# Fitting a minibinder to a Glycomyces ATP-binding cassette protein

The surface this binder covers is a patchwork of loops, helices and strands, with both charged and nonpolar side chains. It belongs to an ATP-binding cassette domain-containing protein from Glycomyces, and the sequence shown may be one domain of it.

Target: MSDSRDETKEMTALPGIGGAPSEGAAVSDKTAIFDRSDVTGEPFLVAQGLSAKGHQGAVFTGIDVSAELGQLVAVSGDAGDGRSALLLALSGRFTLSGGTLKVDGRTEPGQIRRRFTVALAGPAIGFDEYHTVATCIKETITVSKGAATRANIAAWLDRLALHLDSGDTFGFLPRIEQLRFAIACAAAARTPAIVVDDIDTGLNGAGGELVFESLRTVADAGQLVLAACTRHDPPADTVVDLRGNRLENGGRK

Starting design, a minibinder of 86 residues: MSYIIEFIIKQEIDDEGDLLLSLQLFNYFAFKYMPEVEGNKEVYDKTEEYKEEAKDIVSNSELPFEERKKRTLEVLREFKELIDSQ

The two are predicted to dock like this:
Amino acid sequence: MSDSRDETKEMTALPGIGGAPSEGAAVSDKTAIFDRSDVTGEPFLVAQGLSAKGHQGAVFTGIDVSAELGQLVAVSGDAGDGRSALLLALSGRFTLSGGTLKVDGRTEPGQIRRRFTVALAGPAIGFDEYHTVATCIKETITVSKGAATRANIAAWLDRLALHLDSGDTFGFLPRIEQLRFAIACAAAARTPAIVVDDIDTGLNGAGGELVFESLRTVADAGQLVLAACTRHDPPADTVVDLRGNRLENGGRK
Amino acid sequence: MSYIIEFIIKQEIDDEGDLLLSLQLFNYFAFKYMPEVEGNKEVYDKTEEYKEEAKDIVSNSELPFEERKKRTLEVLREFKELIDSQ
């Protein structure tokens, strides 16, 4: 009897917000695990005309994207094209200069942030390289405010077929293991969506395919996955190609 | 770039998870920023110093949460002043 009762579902209705667990029953692979709430007929994420500026000019302009839970969205571009900034903006973590963003019916950045977990894959946003896997798991529990549990993290590691010693040092793991461990931890936080930056740097083609398979596994389990890569044609449901956007913006210099 | 730091400073920081996340986002900004200022040794070195200072404050088990939060925000504000002056 893995199906928890309706009472726990009511308590989990609020988890569209990351890190505020209702302590409901453990989330299973059953249908509709994530409360999409009552925004019927709208995509889970809708971004229209998104733009952002920095001191050195536009970071991105005019970005349109929509996505549903269970989809994999890839943000594709070269260094300096604004991939990371767009991922942070879509997850409510970057100030916009224009356009509109609605996530799970919400427009307030704080509410949007709670729908997303950022995978700590590094090198920019990552677990401390000197921490053990055990410590990284403790950090995951802390950052998720207890929504991630040791049991749920272990289940995700198993689902991704990732076998790590809890005493292993994160920084000494092969890059592919760092990425897939961080993806498992982010998925375990039980937010409707996860964000993973820089997923193909430092990997060969086979490694890149395995990371995309891991992201697909997360998406197939019901979460929205936003991932940034350099690959022109990633195996994603939607590709946001920033190379054209950069050319539009950079022409003014 | 100051938009990113201003955003981090404005976040609600109510517990250890929030504080750790703020450090993680600051590290992200510094990682993206430091290559842009490689030609300016003074700014590059100060950025590295702020990054390490924030990490040391957040991880300091001898300080209570409110003191770690206060000092971390002070580092971020000083850093924002640095980058705004460029």
């Amino acid at each position: 009897m893995s199906d928890s009762r309706d009472e726990t579902k009511e308590m989990t209705a609020l988890p569209g917000i990351g890190g505020a667990p209702s302590e409901g029953a453990a989330v299973s692979d059953k249908t509709a695990i994530f409360d999409r709430s009552d925004v019927t007929g709208e995509p889970f994420l809708v971004a229209q005309g998104l733009s952002a500026k920095g001191h050195q000019g536009a970071v991105f302009t005019g970005i349109d994207v929509s996505a549903e839970l269970g989809q994999l969205v890839a943000v594709s571009g070269d260094a300096g094209d604004g991939r990371s900034a767009l991922l942070l903006a879509l997850s409510g973590r970057f100030t916009l200069s224009g356009g509109t963003l609605k996530v799970d019916g919400r427009t307030e950045p704080g509410q949007i942030r709670r729908r997303f977990t950022v995978a700590l894959a590094g090198p920019a946003i990552g677990f401390d390289e000197y921490h053990t896997v055990a410590t990284c798991i403790k950090e995951t529990i802390t950052v998720s405010k207890g929504a991630a549990t040791r049991a749920n993290i272990a289940a995700w590691l198993d689902r991704l077929a990732l076998h790590l010693d809890s005493g292993d040092t994160f920084g000494f793991l092969p890059r592919i293991e760092q990425l897939r461990f961080a993806i498992a931890c982010a998925a375990a936080a039980r937010t409707p969506a996860i964000v993973v930056d820089d997923i193909d740097t430092g990997l060969n083609g086979a490694g890149g395919e395995l990371v995309f398979e891991s992201l697909r596994t997360v998406a197939d389990a019901g979460q929205l996955v936003l991932a940034a890569c350099t690959r022109h044609d990633p195996p994603a449901d939607t590709v946001v190609d920033l190379r054209g956007n950069r050319l539009e913006n950079g022409g003014r210099k | 770039m100051s938009y990113i730091i201003e955003f981090i400073i404005k976040q609600e920081i109510d517990d250890e998870g929030d504080l750790l996340l703020s450090l993680q986002l600051f590290n992200y900004f510094a990682f993206k920023y430091m290559p842009e200022v490689e030609g300016n040794k003074e700014v590059y070195d100060k950025t590295e110093e702020y990054k390490e200072e924030a990490k040391d404050i957040v991880s300091n088990s001898e300080l209570p949460f409110e003191e770690r939060k206060k000092r971390t925000l002070e580092v971020l504000r000083e850093f924002k002043e640095l980058i705004d002056s460029q």

Every structure and every effect on binding described here is computed rather than measured. Each candidate makes one or more swaps in the baseline, the best design up to that point, and is compared with it.

## Helix 2 and its flanks

Q: What does L21E+K32R do on the binder's helix 2? The starting design has no reliable placement on the target, so neither old residue has known partners.

A: The pair brings a large predicted gain and enters the baseline. E21 forms salt bridges with target R93 and R113, while R32 hydrogen-bonds to target S84 and forms salt bridges with D197 and D198. Matching charges at separate points along the helix probably fix its orientation, though neither swap can be credited alone.

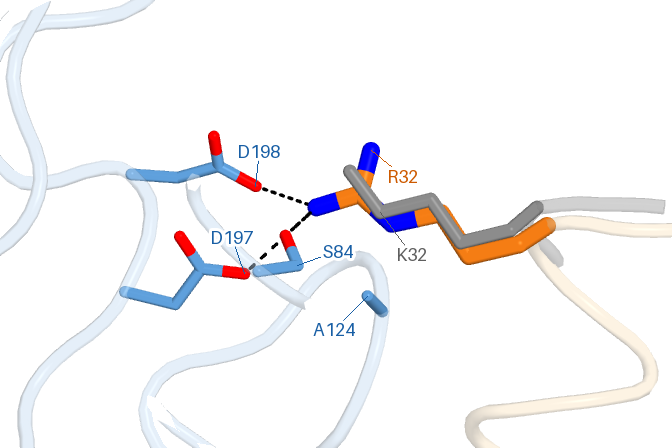
K32R with target S84, A124, D197 and D198, showing the old side chain in gray, the new one in orange and target residues in blue. In every panel, a dashed line is a polar contact in that particular model; only those that persist from model to model count as bonds in the text.

Q: Binder E36, on helix 3, only grazes target H55 and Q56. How does E36Q fare?

A: The prediction is essentially unchanged, and the baseline keeps E36. Q36 hydrogen-bonds to target Q56, but such a bond may do little more than replace one with water.

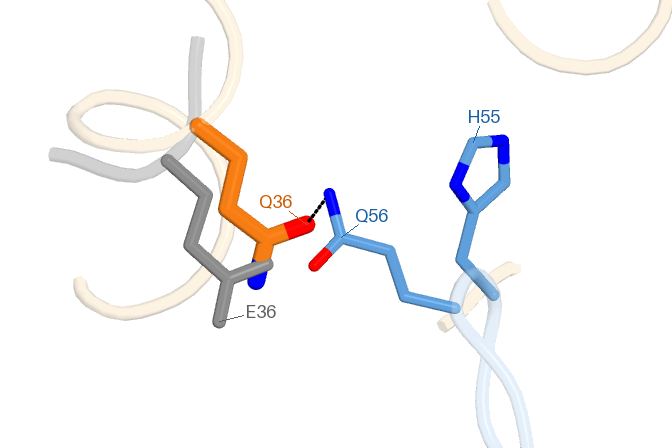
E36Q beside target H55 and Q56.

Q: On helix 2, G17 brushes target T142, V143 and K145, and R32 bonds with target S84, D197 and D198. What follows from G17N+R32K?

A: A large predicted loss follows, and neither swap is kept. The binder no longer settles into a dependable position. Asparagine may crowd the target where glycine fits, or lysine may fail to reproduce arginine's spread of hydrogen bonds. This candidate cannot separate the two.

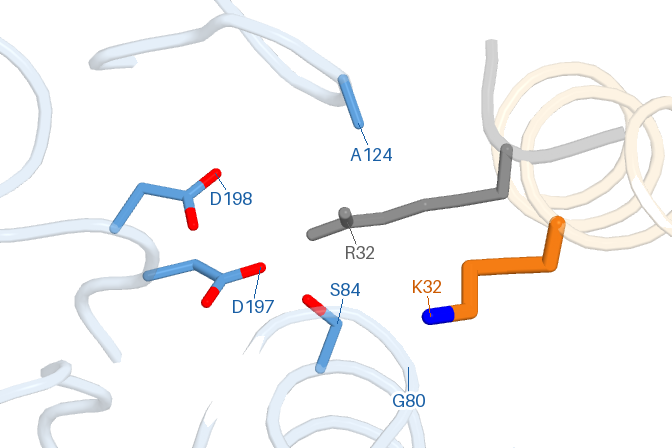
R32K with target G80, S84, A124, D197 and D198.

Q: Binder Q11, in the loop before helix 2, hydrogen-bonds to target R113. What is the effect of Q11Y?

A: The candidate is predicted to be about level with the baseline, so Q11 stays. Y11 keeps the hydrogen bond and also lies against R113, while binder E21 loses its salt bridge to that arginine.

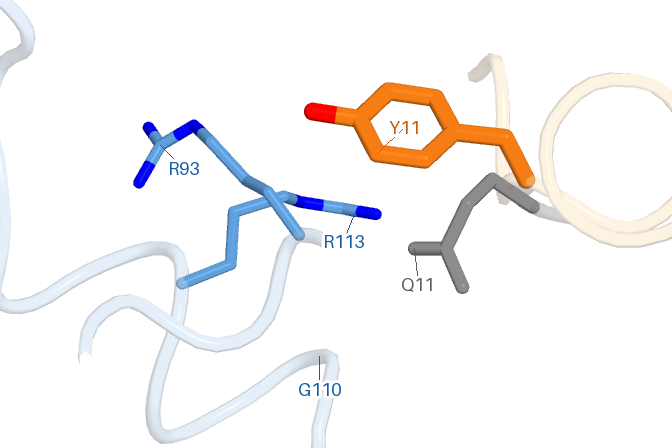
Q11Y near target R93, G110 and R113.

Q: Y33, late in the binder's helix 2, has no lasting contact with the target. What happens with Y33L?

A: This is a predicted gain, and L33 joins the baseline. The leucine rests against target F94. Elsewhere, binder Y3 hydrogen-bonds to the backbone of target K53, binder Y28 bonds to target D197, and binder F29 meets target L88, although binder F31 leaves target P123 and A124. The smaller nonpolar side chain probably lets the helix sit better on this hydrophobic patch.

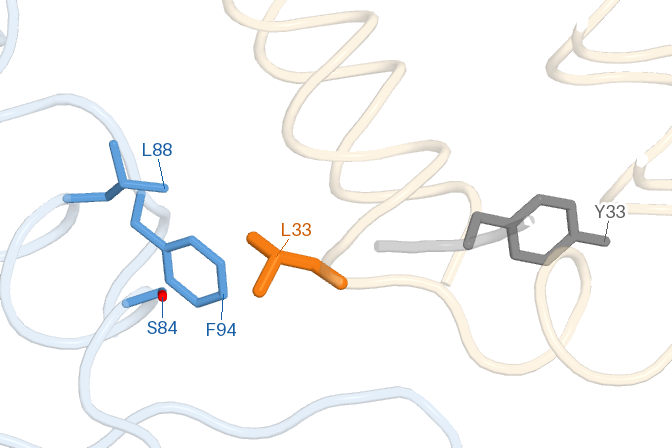
Y33L with target S84, L88 and F94, the old binder superimposed on the new pose.

## The rim of the interface

Q: Binder S59, on helix 4, has no regular partner on the target. What does S59Y do?

A: It gives a predicted loss and is set aside. Y59 reaches target H131 and E139, hydrogen-bonding to the latter, and binder F31 returns to target P123. However, binder L20 loses E139, and the hydrogen bonds from binder Y3 and Y28 disappear. Accommodating the ring seems to disturb the fit elsewhere.

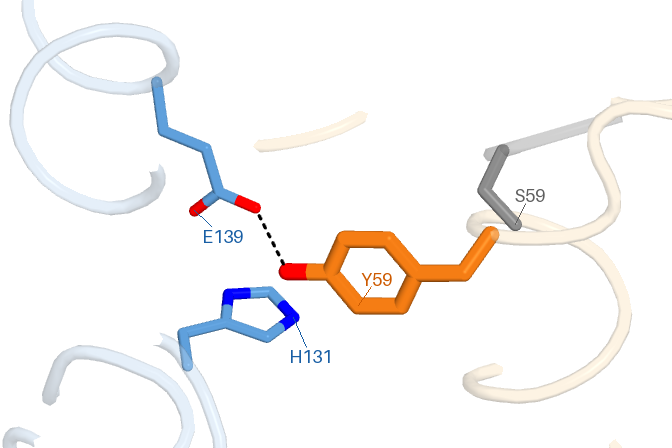
S59Y beside target H131 and E139.

Q: Binder Y3, on helix 1, lies against target K53, G54 and T95 and hydrogen-bonds to the K53 backbone. Binder P35, on helix 3, makes no consistent contact. How does Y3D+P35M compare?

A: The predicted loss is large, and the baseline stands. D3 only skims K53 and T95, and M35 finds no steady partner. Binder Y28 loses target D197 and binder R32 loses target A124, though binder F31 regains target P123 and A124. Either swap could be responsible.

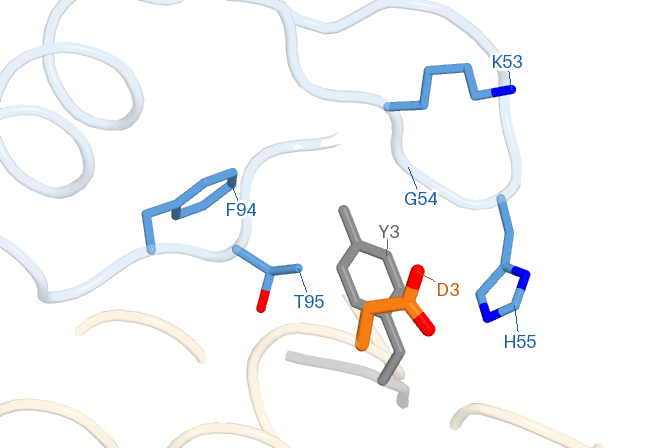
Y3D with target K53, G54, H55, F94 and T95.

Q: What about Y3H alone, replacing the same tyrosine beside target K53, G54 and T95?

A: Little changes in the prediction, and Y3 remains. H3 has no persistent target contact, so the tyrosine's contacts appear dispensable. Any harm from aspartate would then come from something else, perhaps its charge.

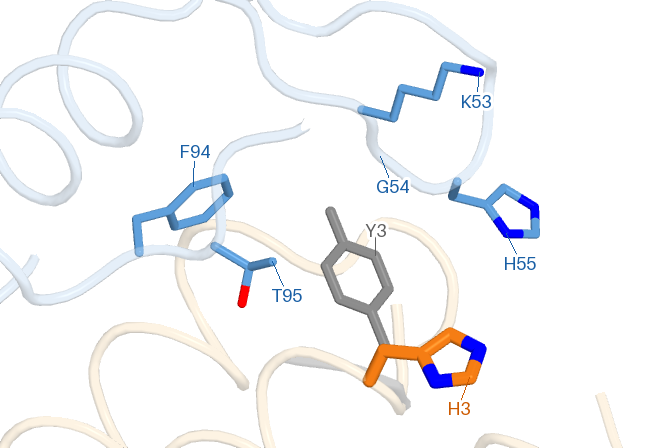
Y3H with target K53, G54, H55, F94 and T95.

Q: And P35M alone, at a binder proline that holds no steady contact?

A: The result is a predicted loss, so P35 stays. M35 does not engage the target either. Binder F7 and F31 pick up target P109 and A124, respectively, but binder Y28, F29 and R32 lose target D197, L88 and A124. Proline's rigidity may help position the end of helix 2. The loss is smaller than with Y3D+P35M, suggesting that aspartate adds a cost in that pair.

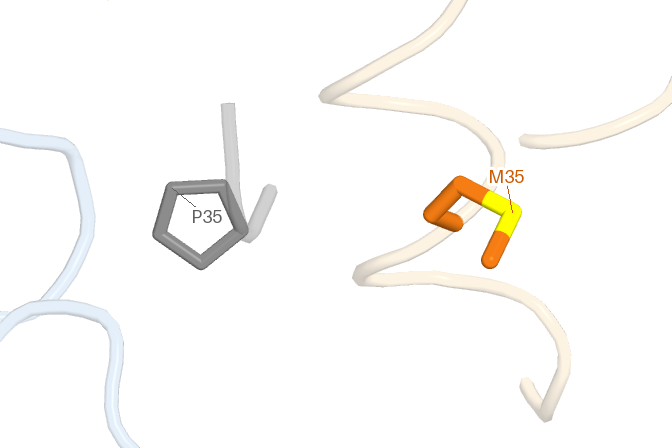
P35M, the old binder superimposed on the new pose, with no target residue near enough to draw.

Q: With L33 now in the baseline, binder Q11 still hydrogen-bonds to target R113. What does Q11Y do in this setting?

A: Again the prediction holds about steady, and the swap is not kept. Y11 bonds to R113 and rests against it, this time without costing binder E21 its salt bridge. The ring's extra contact appears to add little in either setting.

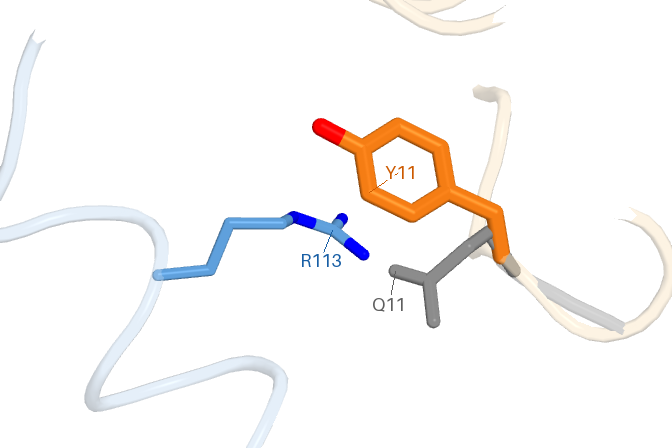
Q11Y beside target R113.

## Along the face of helix 2

Q: Binder E16, near the start of helix 2, lightly touches target T142. What comes of E16F?

A: A large predicted loss leaves E16 in place. F16 sits against T142, and binder Y3 loses its packing with target K53. These modest changes do not explain so large an effect. One possibility is that glutamate matters for stabilizing the start of the helix, where negative charge is generally favorable.

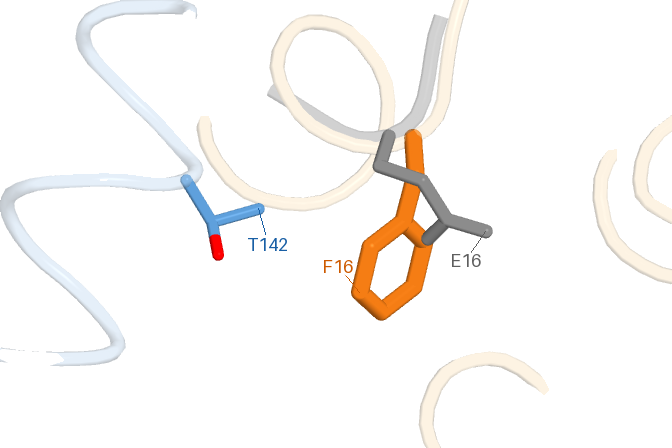
E16F beside target T142.

Q: Binder L20 nestles against target E139, T142 and V143. How does L20M fare?

A: Neither a clear gain nor a clear loss is predicted, and L20 stays. M20 keeps T142 and V143 but not E139. Binder R32 gains contact with target S84, while binder Y3 stops packing against target K53 and G54. A flexible nonpolar side chain of similar size seems to serve about as well.

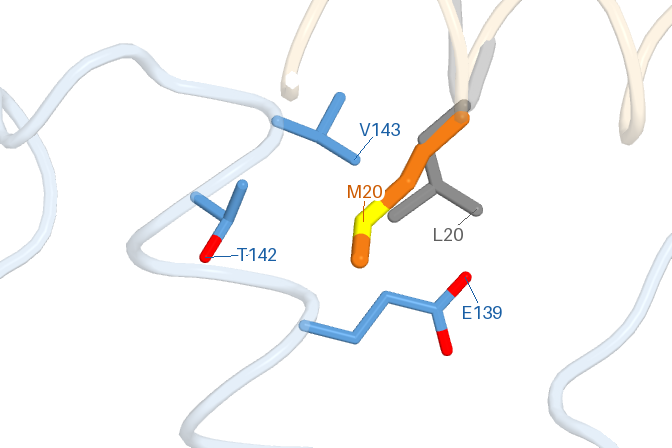
L20M with target E139, T142 and V143.

Q: How does L20P fare, at the same leucine facing target E139, T142 and V143?

A: It causes a large predicted loss and is dropped. The binder can no longer be placed with confidence. Proline lacks the backbone hydrogen that a helix uses for bonding, so it probably distorts helix 2 where leucine and methionine support it.

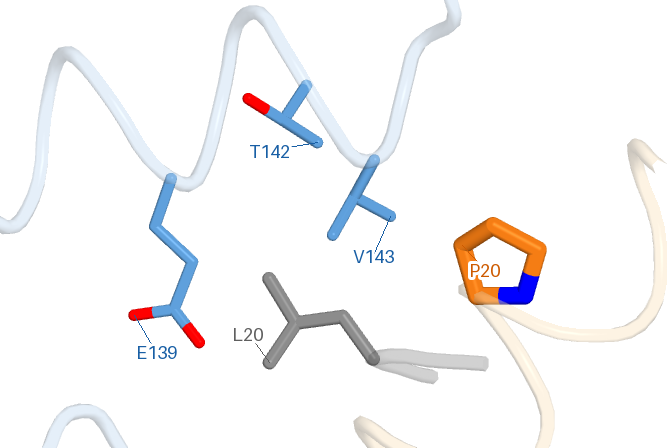
L20P with target E139, T142 and V143.

Q: Binder E21 forms salt bridges with target R93 and R113, while binder R32 now simply lies against target A124. What does E21L+R32E do?

A: The candidate suffers a large predicted loss, and both old residues stay. No reliable binding position remains. Leucine cannot pair with the arginines, and E32 may be repelled by target D197 and D198, but each swap's share of the loss is unknown.

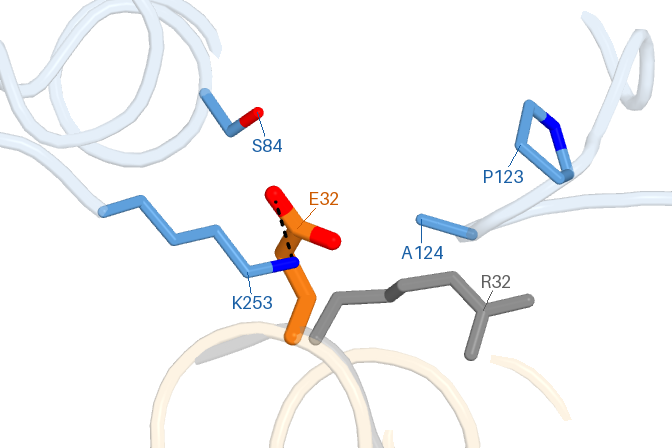
R32E with target S84, P123, A124 and K253.

Q: Binder G17 makes only glancing contact with target T142, V143 and K145. What is the effect of G17A?

A: The added methyl group brings a large predicted loss, so glycine stays. A17 presses against V143. Binder D15 loses its packing with K145, binder D18 moves its salt bridge from K145 to target R113, and binder Y3 loses its hydrogen bond. New contacts from binder Q24 and F31 to target I125 and P123 do not compensate. The helix probably passes too close to the target here to fit a side chain comfortably, which also agrees with the G17N+R32K result.

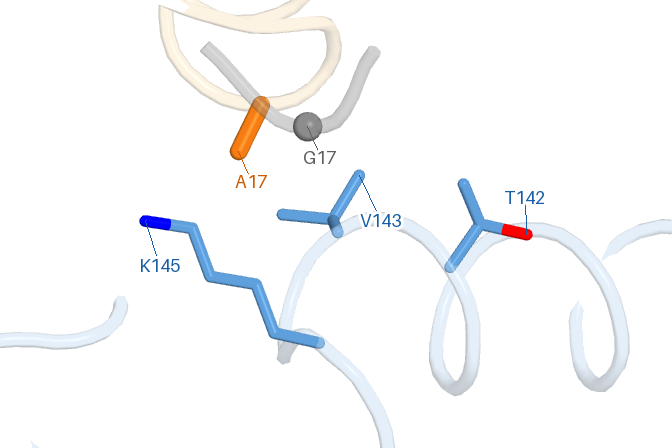
G17A with target T142, V143 and K145.

Q: Binder D18 forms a salt bridge with target K145. What happens with D18E?

A: A gain is predicted, and E18 enters the baseline. It forms a salt bridge with target R114 and a backbone hydrogen bond with target R113. The binder shifts: its F7 meets target T95 and P109, and its Q11 bonds to the backbone of target G92. Meanwhile, binder Y3 leaves target G54, and binder L20 leaves target E139 and V143. Glutamate's longer reach and greater preference for helices may both favor this arrangement.

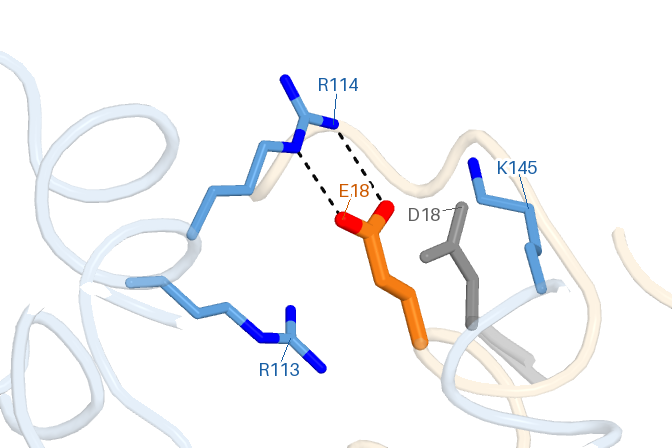
D18E with target R113, R114 and K145.

## The whole interface

The best design of the series carries D18E+L21E+K32R+Y33L. It shows a large predicted gain over the start, and its interface is modelled with confidence.

Final design: MSYIIEFIIKQEIDDEGELLESLQLFNYFAFRLMPEVEGNKEVYDKTEEYKEEAKDIVSNSELPFEERKKRTLEVLREFKELIDSQ

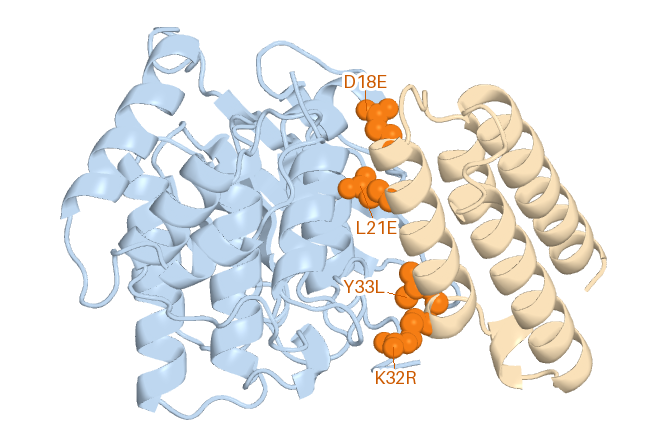
The final complex, with the target in pale blue, the binder in pale orange and side chains that differ from the start as orange spheres.

The predictions favor acidic side chains facing the target's basic patch. Binder E21 pairs with target R93 and R113, binder E12, D14 and E18 with target R114, and binder D15 with target K145. Beside that patch they favor nonpolar packing, with binder I4, F7, F29 and L33 around target F94, and binder L25 against target L88 and I125. Binder R32 is carried along, but it has no steady contact in the final complex and is never tested alone.

The predictions also favor keeping glycine at binder position 17, glutamate at 16, leucine or methionine at 20, and proline at 35. Y3H, Q11Y and E36Q make little difference where tried. The changes to avoid, by these predictions, are a side chain at 17, proline at 20, phenylalanine at 16, tyrosine at 59, methionine at 35, the pair E21L+R32E and probably aspartate at 3.